Pairing a minibinder with an exposed strand of a fungal NAD(P)-binding protein

An exposed β-strand beside a greasy patch poses two chemical problems: the backbone needs hydrogen-bond partners, and the nonpolar side chains need covering without stranding nearby charges. That was the site here, on an NAD(P)-binding protein from Agaricomycetes.

Target sequence: MSSSRVWLITGSSSGFGRETVVQALESGDKVVATLRKPAVLDDLAKKYPADRLRVIKLDVTKLADIDAAFMQAKAAFGRVDIVFNNAGYVAVGESEAMPDDVARQQFEVNFWGAVHVSQRAVRFFREENKPQGGLLLQNSSASGLTGVPV

The 65-residue starting minibinder: MLVEIGYGGDPVFADEEDLPDPEDYFDPEDDDEVTVELVFDEDVDISPVVRFIMAIVDNYDRWRQ

The predicted pose of the binder on its target:
Amino acid sequence: MSSSRVWLITGSSSGFGRETVVQALESGDKVVATLRKPAVLDDLAKKYPADRLRVIKLDVTKLADIDAAFMQAKAAFGRVDIVFNNAGYVAVGESEAMPDDVARQQFEVNFWGAVHVSQRAVRFFREENKPQGGLLLQNSSASGLTGVPV
Amino acid sequence: MLVEIGYGGDPVFADEEDLPDPEDYFDPEDDDEVTVELVFDEDVDISPVVRFIMAIVDNYDRWRQ
């Protein structure tokens, strides 16, 4: 008998990420919801028990956070079947006036954060899942790519 | 809704009504891990996008079983 699927979702605070967490849970799946401020999902954490939903702090610019999130997912649910790499979506409105350090920080989240999550997911699918394998969904929406500071 | 699916090279555009069969975008020779790149228009509504995501996941799950 096939068990429920296990998701790891980055950028879970709002938008696509949050709604995907909700829909995966409503379909009977287990979810590791990750975000910078876990308290944003306290409402969901109260609705679902720990064997269905784990809410984990994850700053995608920190490799240690990424690794810890995947290892916590393994400890809680035994595997990760689907990774929705959604963190790093940022609407950019003030590119001409933006200081260089702010622009670099946004780039770090949007590009390198997404790259690092993807790399860790593929390694997890190959090395940790038994049987190996999984599905990586990457949100490459133009809004995350069009806000390039000059 | 226009979605670009980057799988095994050339992207494939799809919407929720015309999802390709899993055989058309899940290459069995790429072994056990599959990557799907999702590109959405700036003003796409959340609900259709999430329904599309759920459909992709269901297709993948059927394919790998």

The binder laid its third strand along target G134 to S140 and its helix across target W7, F16 and F84. Every structure and binding verdict here came from computation, with nothing measured. Each round mutated the incumbent, meaning the best design so far.

1. V57S+Y60F changed two helix residues: V57 lay against target R5, W7 and I82, while Y60 covered target G134 and L135 and hydrogen-bonded to the G134 backbone. The result was a roughly equivalent predicted binder, so the incumbent stayed. S57 hydrogen-bonded to target R5 and F60 kept the ring contacts, so new polar bonding may have offset what was lost.

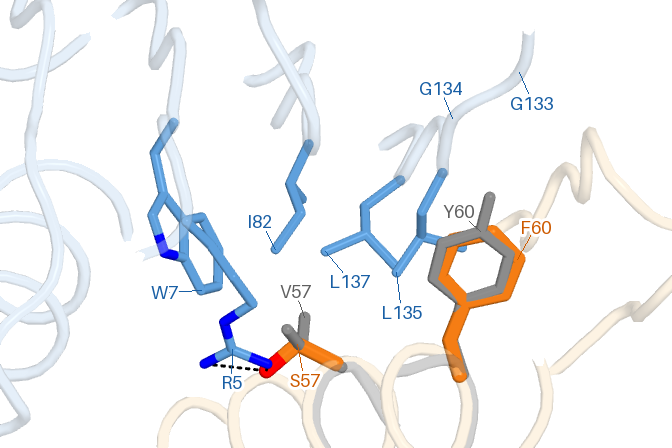
V57S+Y60F near target R5, W7, G134 and L135, with old side chains gray, new ones orange and target residues blue. Throughout, dashed lines are the polar contacts of just the one model drawn; only those that persist from model to model count as bonds in the text.

2. D32T+R64E replaced loop residue D32, which touched target Q132 and paired with the G134 backbone, and helix residue R64, which bridged to target D81 close to R79. Binding was expected to persist about unchanged, and neither mutation was kept. T32 touched target R126 and Q132 without the backbone bond, and E64 made no lasting contact. Relieving repulsion from target R79 perhaps balanced the losses.

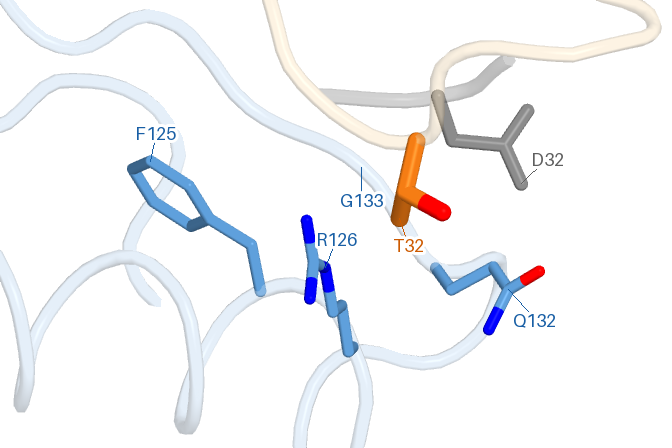
D32T beside target F125, R126 and Q132.

3. E42T+I46L altered a loop residue with no stable contact and a helix isoleucine resting on target G15, F16 and E19. This sequence was predicted to bind more loosely and was dropped. It could not be placed reliably, so a need for isoleucine's shape remained a guess.

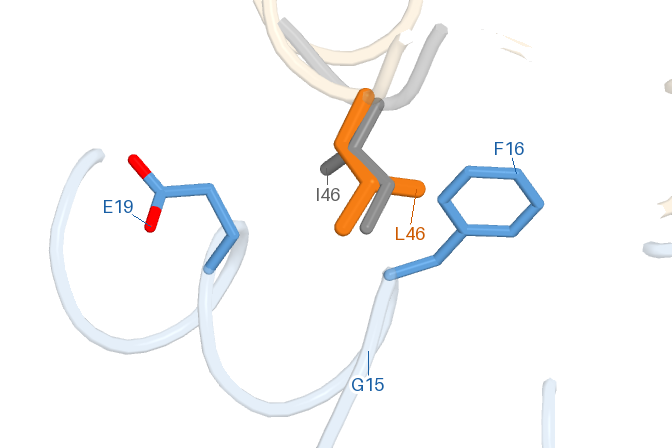
I46L beside target G15, F16 and E19.

4. E37A+Y60K removed the strand glutamate that hydrogen-bonded to target S140 and the ring over target G134 and L135. Relative to the incumbent, it made a far poorer predicted binder. No trustworthy pose emerged. Charge beside nonpolar target L135 could have been costly, but the two mutations were not separated.

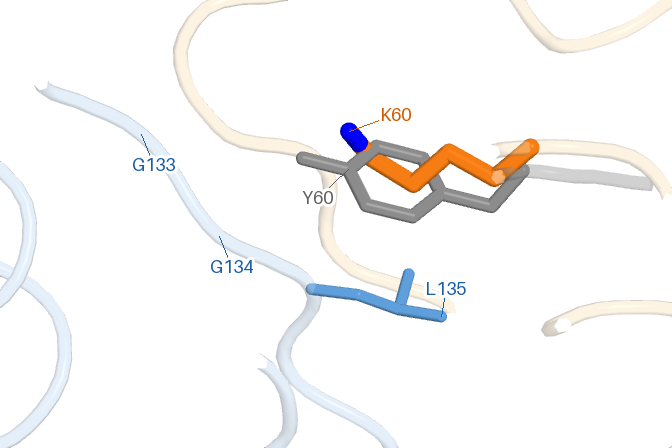
Y60K beside target G133, G134 and L135.

5. E33S+M54F changed strand residue E33, which touched target F125 and formed a salt bridge with R126, and helix residue M54, which lay on target W7 and Q23. Modelled binding held about level, and the incumbent stayed. S33 retained only target F125, while F54 added target A24, possibly trading a charge pair for extra packing.

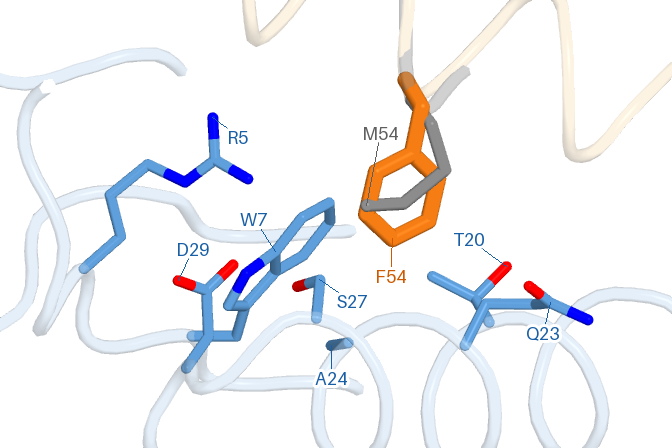
M54F among target W7, Q23 and A24.

6. P11T+E37D swapped a second-strand proline lacking target contact and shortened the glutamate bonded to target S140. The sequence bound more tightly in the prediction and became the incumbent. D37 hydrogen-bonded to target Q138, binder D32 gained a salt bridge with target R126, and binder V57 reached target L135. The shorter acid plausibly fitted the paired strands better, although T11, still out of contact, may have helped through the fold.

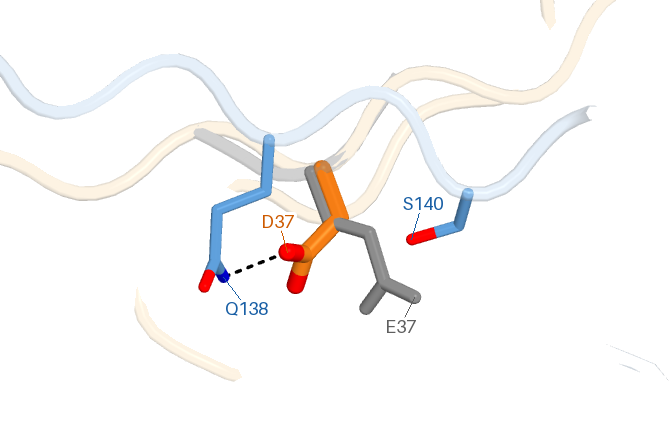
E37D beside target Q138 and S140.

7. P48E+I53M changed a helix proline with no target partner and the isoleucine seated on target W7 and F84. This made a poorer predicted binder than the new incumbent. E48 found no partner, M53 exchanged target W7 for T20, and binder D32 lost its bridge to target R126. A flexible methionine probably filled that aromatic recess less well than a branched side chain.

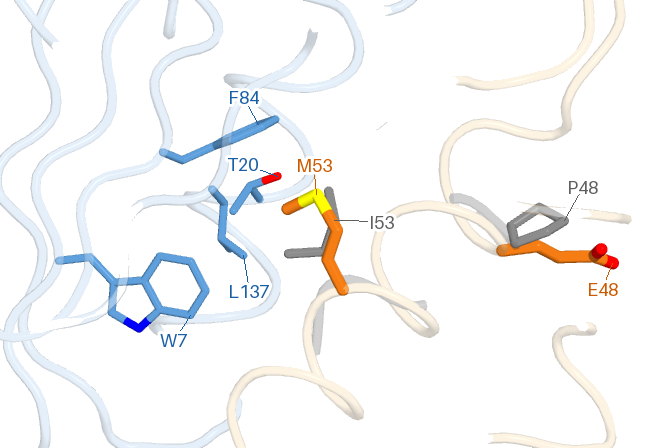
P48E+I53M with target W7, T20, F84 and L137.

8. V44M+V50I enlarged a loop valine on target F16 and a helix valine on target E19 and Q23. Binding was expected to weaken, so both valines stayed. I50 added target F16 and T20, but M44 came away from the target. The lost loop contact or crowding under the helix could have been responsible.

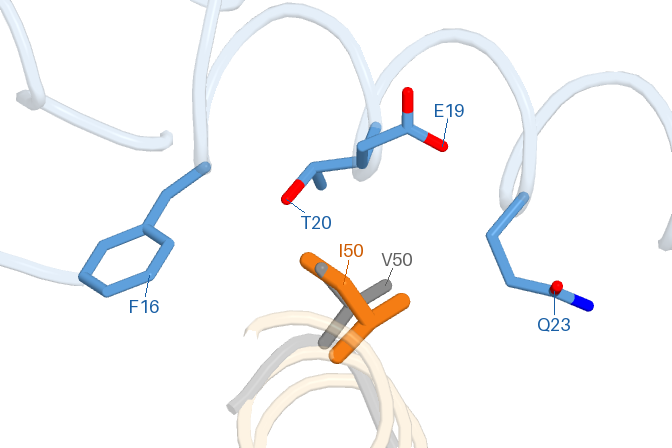
V50I among target F16, E19, T20 and Q23.

9. F40Y+V50I combined the same helix mutation, over target E19 and Q23, with a hydroxyl on loop residue F40, whose backbone bonded to target S141. The sequence was predicted to bind far more loosely. Y40 touched target F16 and hydrogen-bonded to N139, and I50 also reached target F16, but binder D32 and D37 lost their bonds to target R126 and Q138. The added bulk may have strained the neighboring strand.

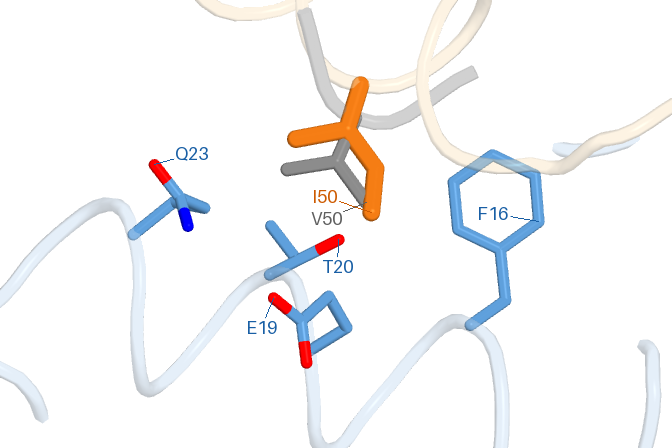
V50I with target F16, E19, T20 and Q23.

10. V36G+D37T changed the middle of the pairing strand, where V36 made backbone bonds to target L136 and Q138 and leaned on L137, and D37 bonded to target Q138. It gave a far poorer predicted binder. The pose shifted, G36 lost its hold, and T37 only grazed target S140. Glycine is flexible and a poor strand former, which likely loosened the pairing.

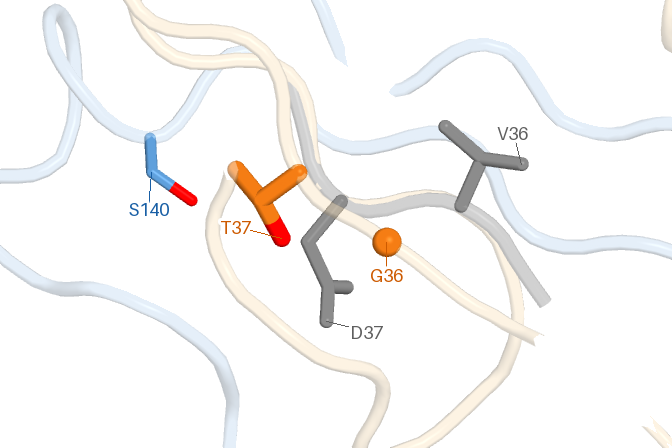
V36G+D37T near target S140, with the old binder overlaid on the new pose.

11. L38K+F40V altered the strand residue paired with the backbone of target Q138 and S140, and the loop residue bonded to target S141. Contact with the target was expected to weaken sharply. No dependable pose was available to explain why, though adding a charge while removing nonpolar bulk could have unsettled this end of the strand.

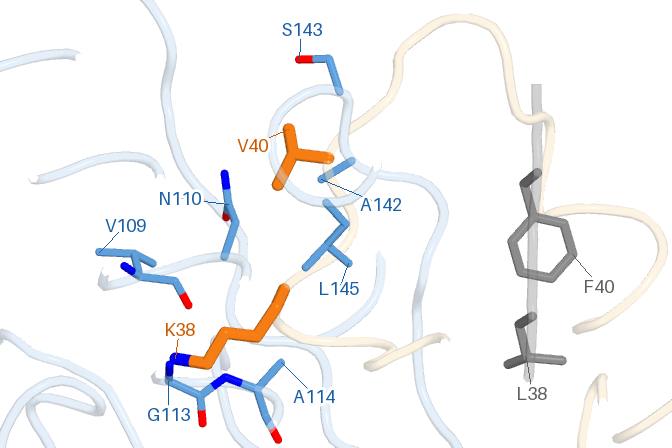
L38K+F40V overlaid on the incumbent's pose, near target V109, N110, A142 and L145.

12. V50L+V57W enlarged two helix valines, one on target E19 and Q23, the other among target R5, W7, I82 and L135. In the model this sequence bound far more loosely. L50 traded target E19 for T20, and W57 left target W7 while reaching D81 and G134. Binder D37 and I46 lost target Q138 and G15 respectively, suggesting that oversized side chains had reseated the binder.

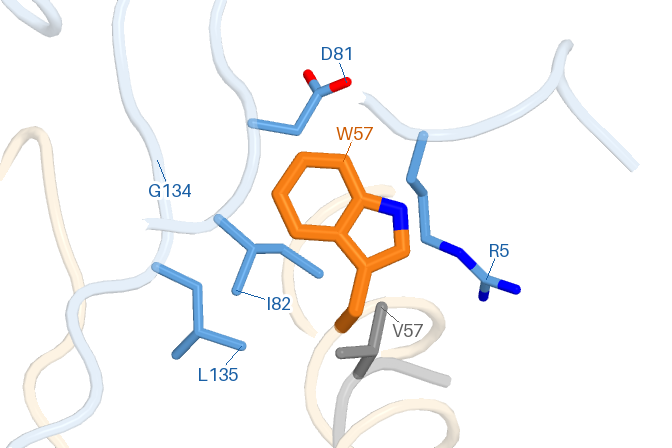
V57W near target R5, D81, I82 and L135, with the old binder overlaid on the new pose.

13. E33L+T35I made two strand positions nonpolar. E33 had touched target V122 and F125 and bridged to R126, while T35 lay on target L136 and Q138. The pair made a better predicted binder and was carried forward. L33 kept target V122 and F125 without the salt bridge, and I35 added target V148. These mostly greasy neighbors probably suited hydrocarbon side chains, and isoleucine preserved the β-branching that favors strands, but neither mutation was tested alone.

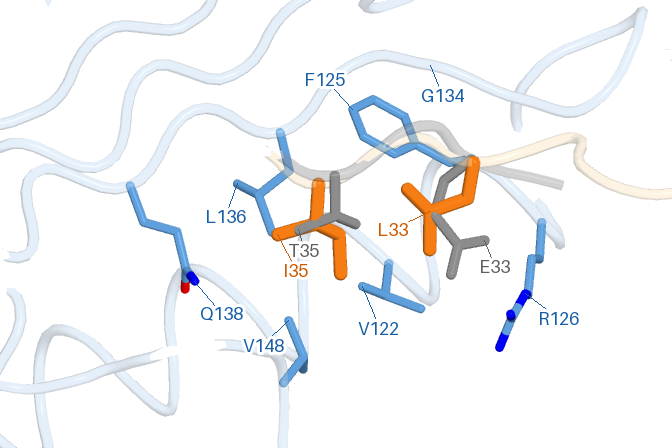
E33L+T35I among target V122, F125, L136 and V148.

14. D31E+I46T lengthened a loop acid with no lasting contact and put a polar residue in place of the isoleucine on target G15, F16 and E19. Predicted binding weakened greatly. E31 stayed free and T46 lost target G15. Poorer nonpolar coverage of the target helix was a plausible cause, although D31E could have contributed.

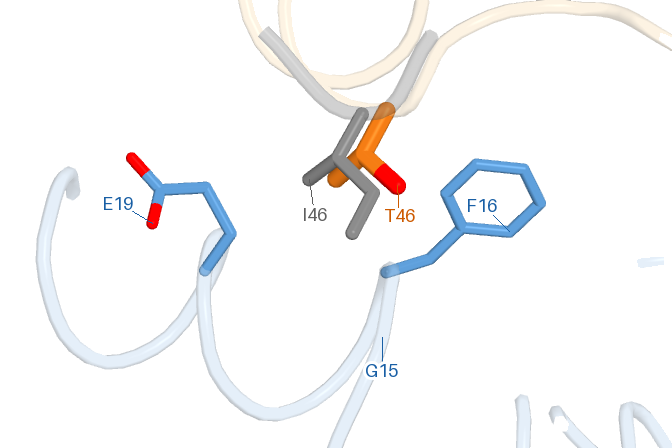
I46T beside target G15, F16 and E19.

15. A14F+M54F placed rings at a second-strand position without target contact and at the methionine on target W7 and Q23. The sequence was computed to bind far more loosely. F14 made no contact, F54 again added target A24, and binder V44 lost target F16. Since M54F was tolerated in round 5, the penalty may have come from A14F or from the changed background.

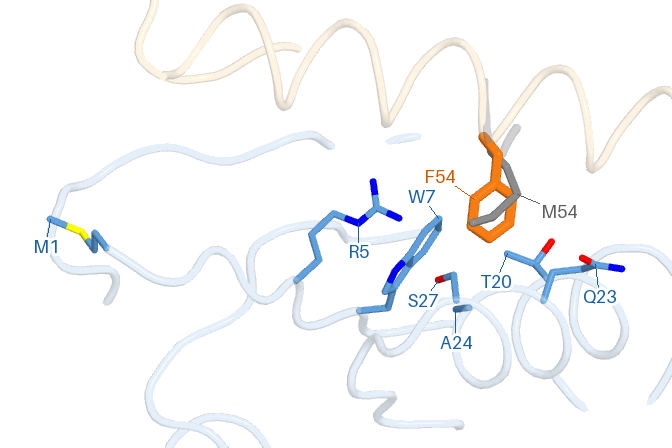
M54F with target R5, W7, Q23 and A24.

16. E4R+D31E changed two acids, in the first strand and a loop, neither with a steady target partner. The result was a far poorer predicted binder than the incumbent. R4 brushed target T146 and G147, E31 brushed target R126, and binder V57 lost target L135. Such small contact changes did not explain the drop.

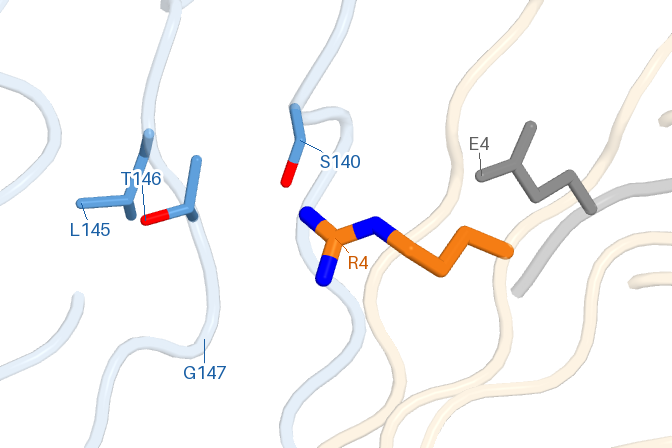
E4R near target L145, T146 and G147.

17. E17D+F40L shortened a noncontacting loop acid and replaced F40, which in this incumbent lay on target F16 and kept its backbone bond to target S141. Binding was expected to weaken markedly. L40 preserved both contacts and D17 made none, while binder I35 lost target Q138. Leucine may have covered less surface than the ring, though the contacts gave little explanation.

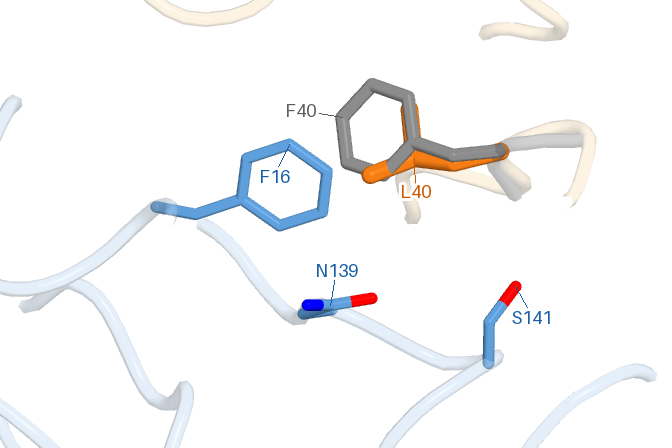
F40L beside target F16, N139 and S141.

18. F40L+M54F removed the ring by target F16 and S141 and added one where methionine met target W7 and Q23. This sequence bound far more loosely in the prediction and was dropped. L40 kept its contacts and F54 added target A24, but binder D32 and V44 lost target Q132 and F16 respectively. Together with round 17, this cast suspicion on F40L without isolating it.

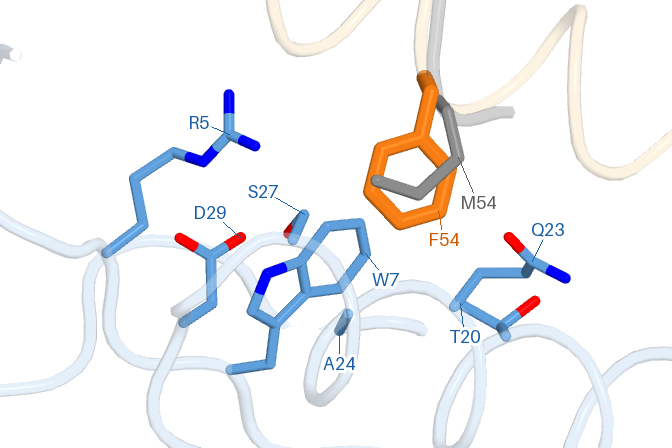
M54F near target W7, T20, Q23 and A24.

The best design came from round 13, carried P11T+E33L+T35I+E37D, and was predicted to bind far better than the start, with a confidently modelled interface.

Final sequence: MLVEIGYGGDTVFADEEDLPDPEDYFDPEDDDLVIVDLVFDEDVDISPVVRFIMAIVDNYDRWRQ

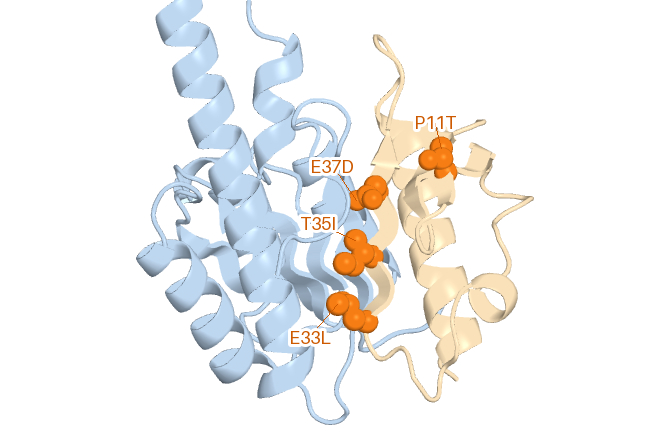
The final complex, with the target pale blue, the binder pale orange and side chains that differ from the start as orange spheres.

The predictions favored a binder that extended the target's sheet, with binder D32, V34, V36 and L38 pairing backbones along target G134 to S140. Between those positions, they favored nonpolar L33 and I35 facing target V122, F125, L136 and V148, and a short acid, D37, reaching target Q138. Around target F16, the preferred binder residues were phenylalanine at 40, valine at 44 and 49, and isoleucine at 46. Further along the helix, compact branched V50, I53 and V57, together with M54, covered target Q23, W7, I82 and F84. Binder D58 and D61 paired with target R5, and a ring at binder position 60 covered target L135.

The predictions disfavored variants with glycine in the pairing strand, lysine at binder positions 38 or 60, replacements for binder F40, I46 or I53, or extra bulk at binder positions 44, 50 and 57. Because mutations always came in pairs, these preferences remained inferences. New contacts from a larger side chain often accompanied weaker predicted binding when established contacts were lost elsewhere.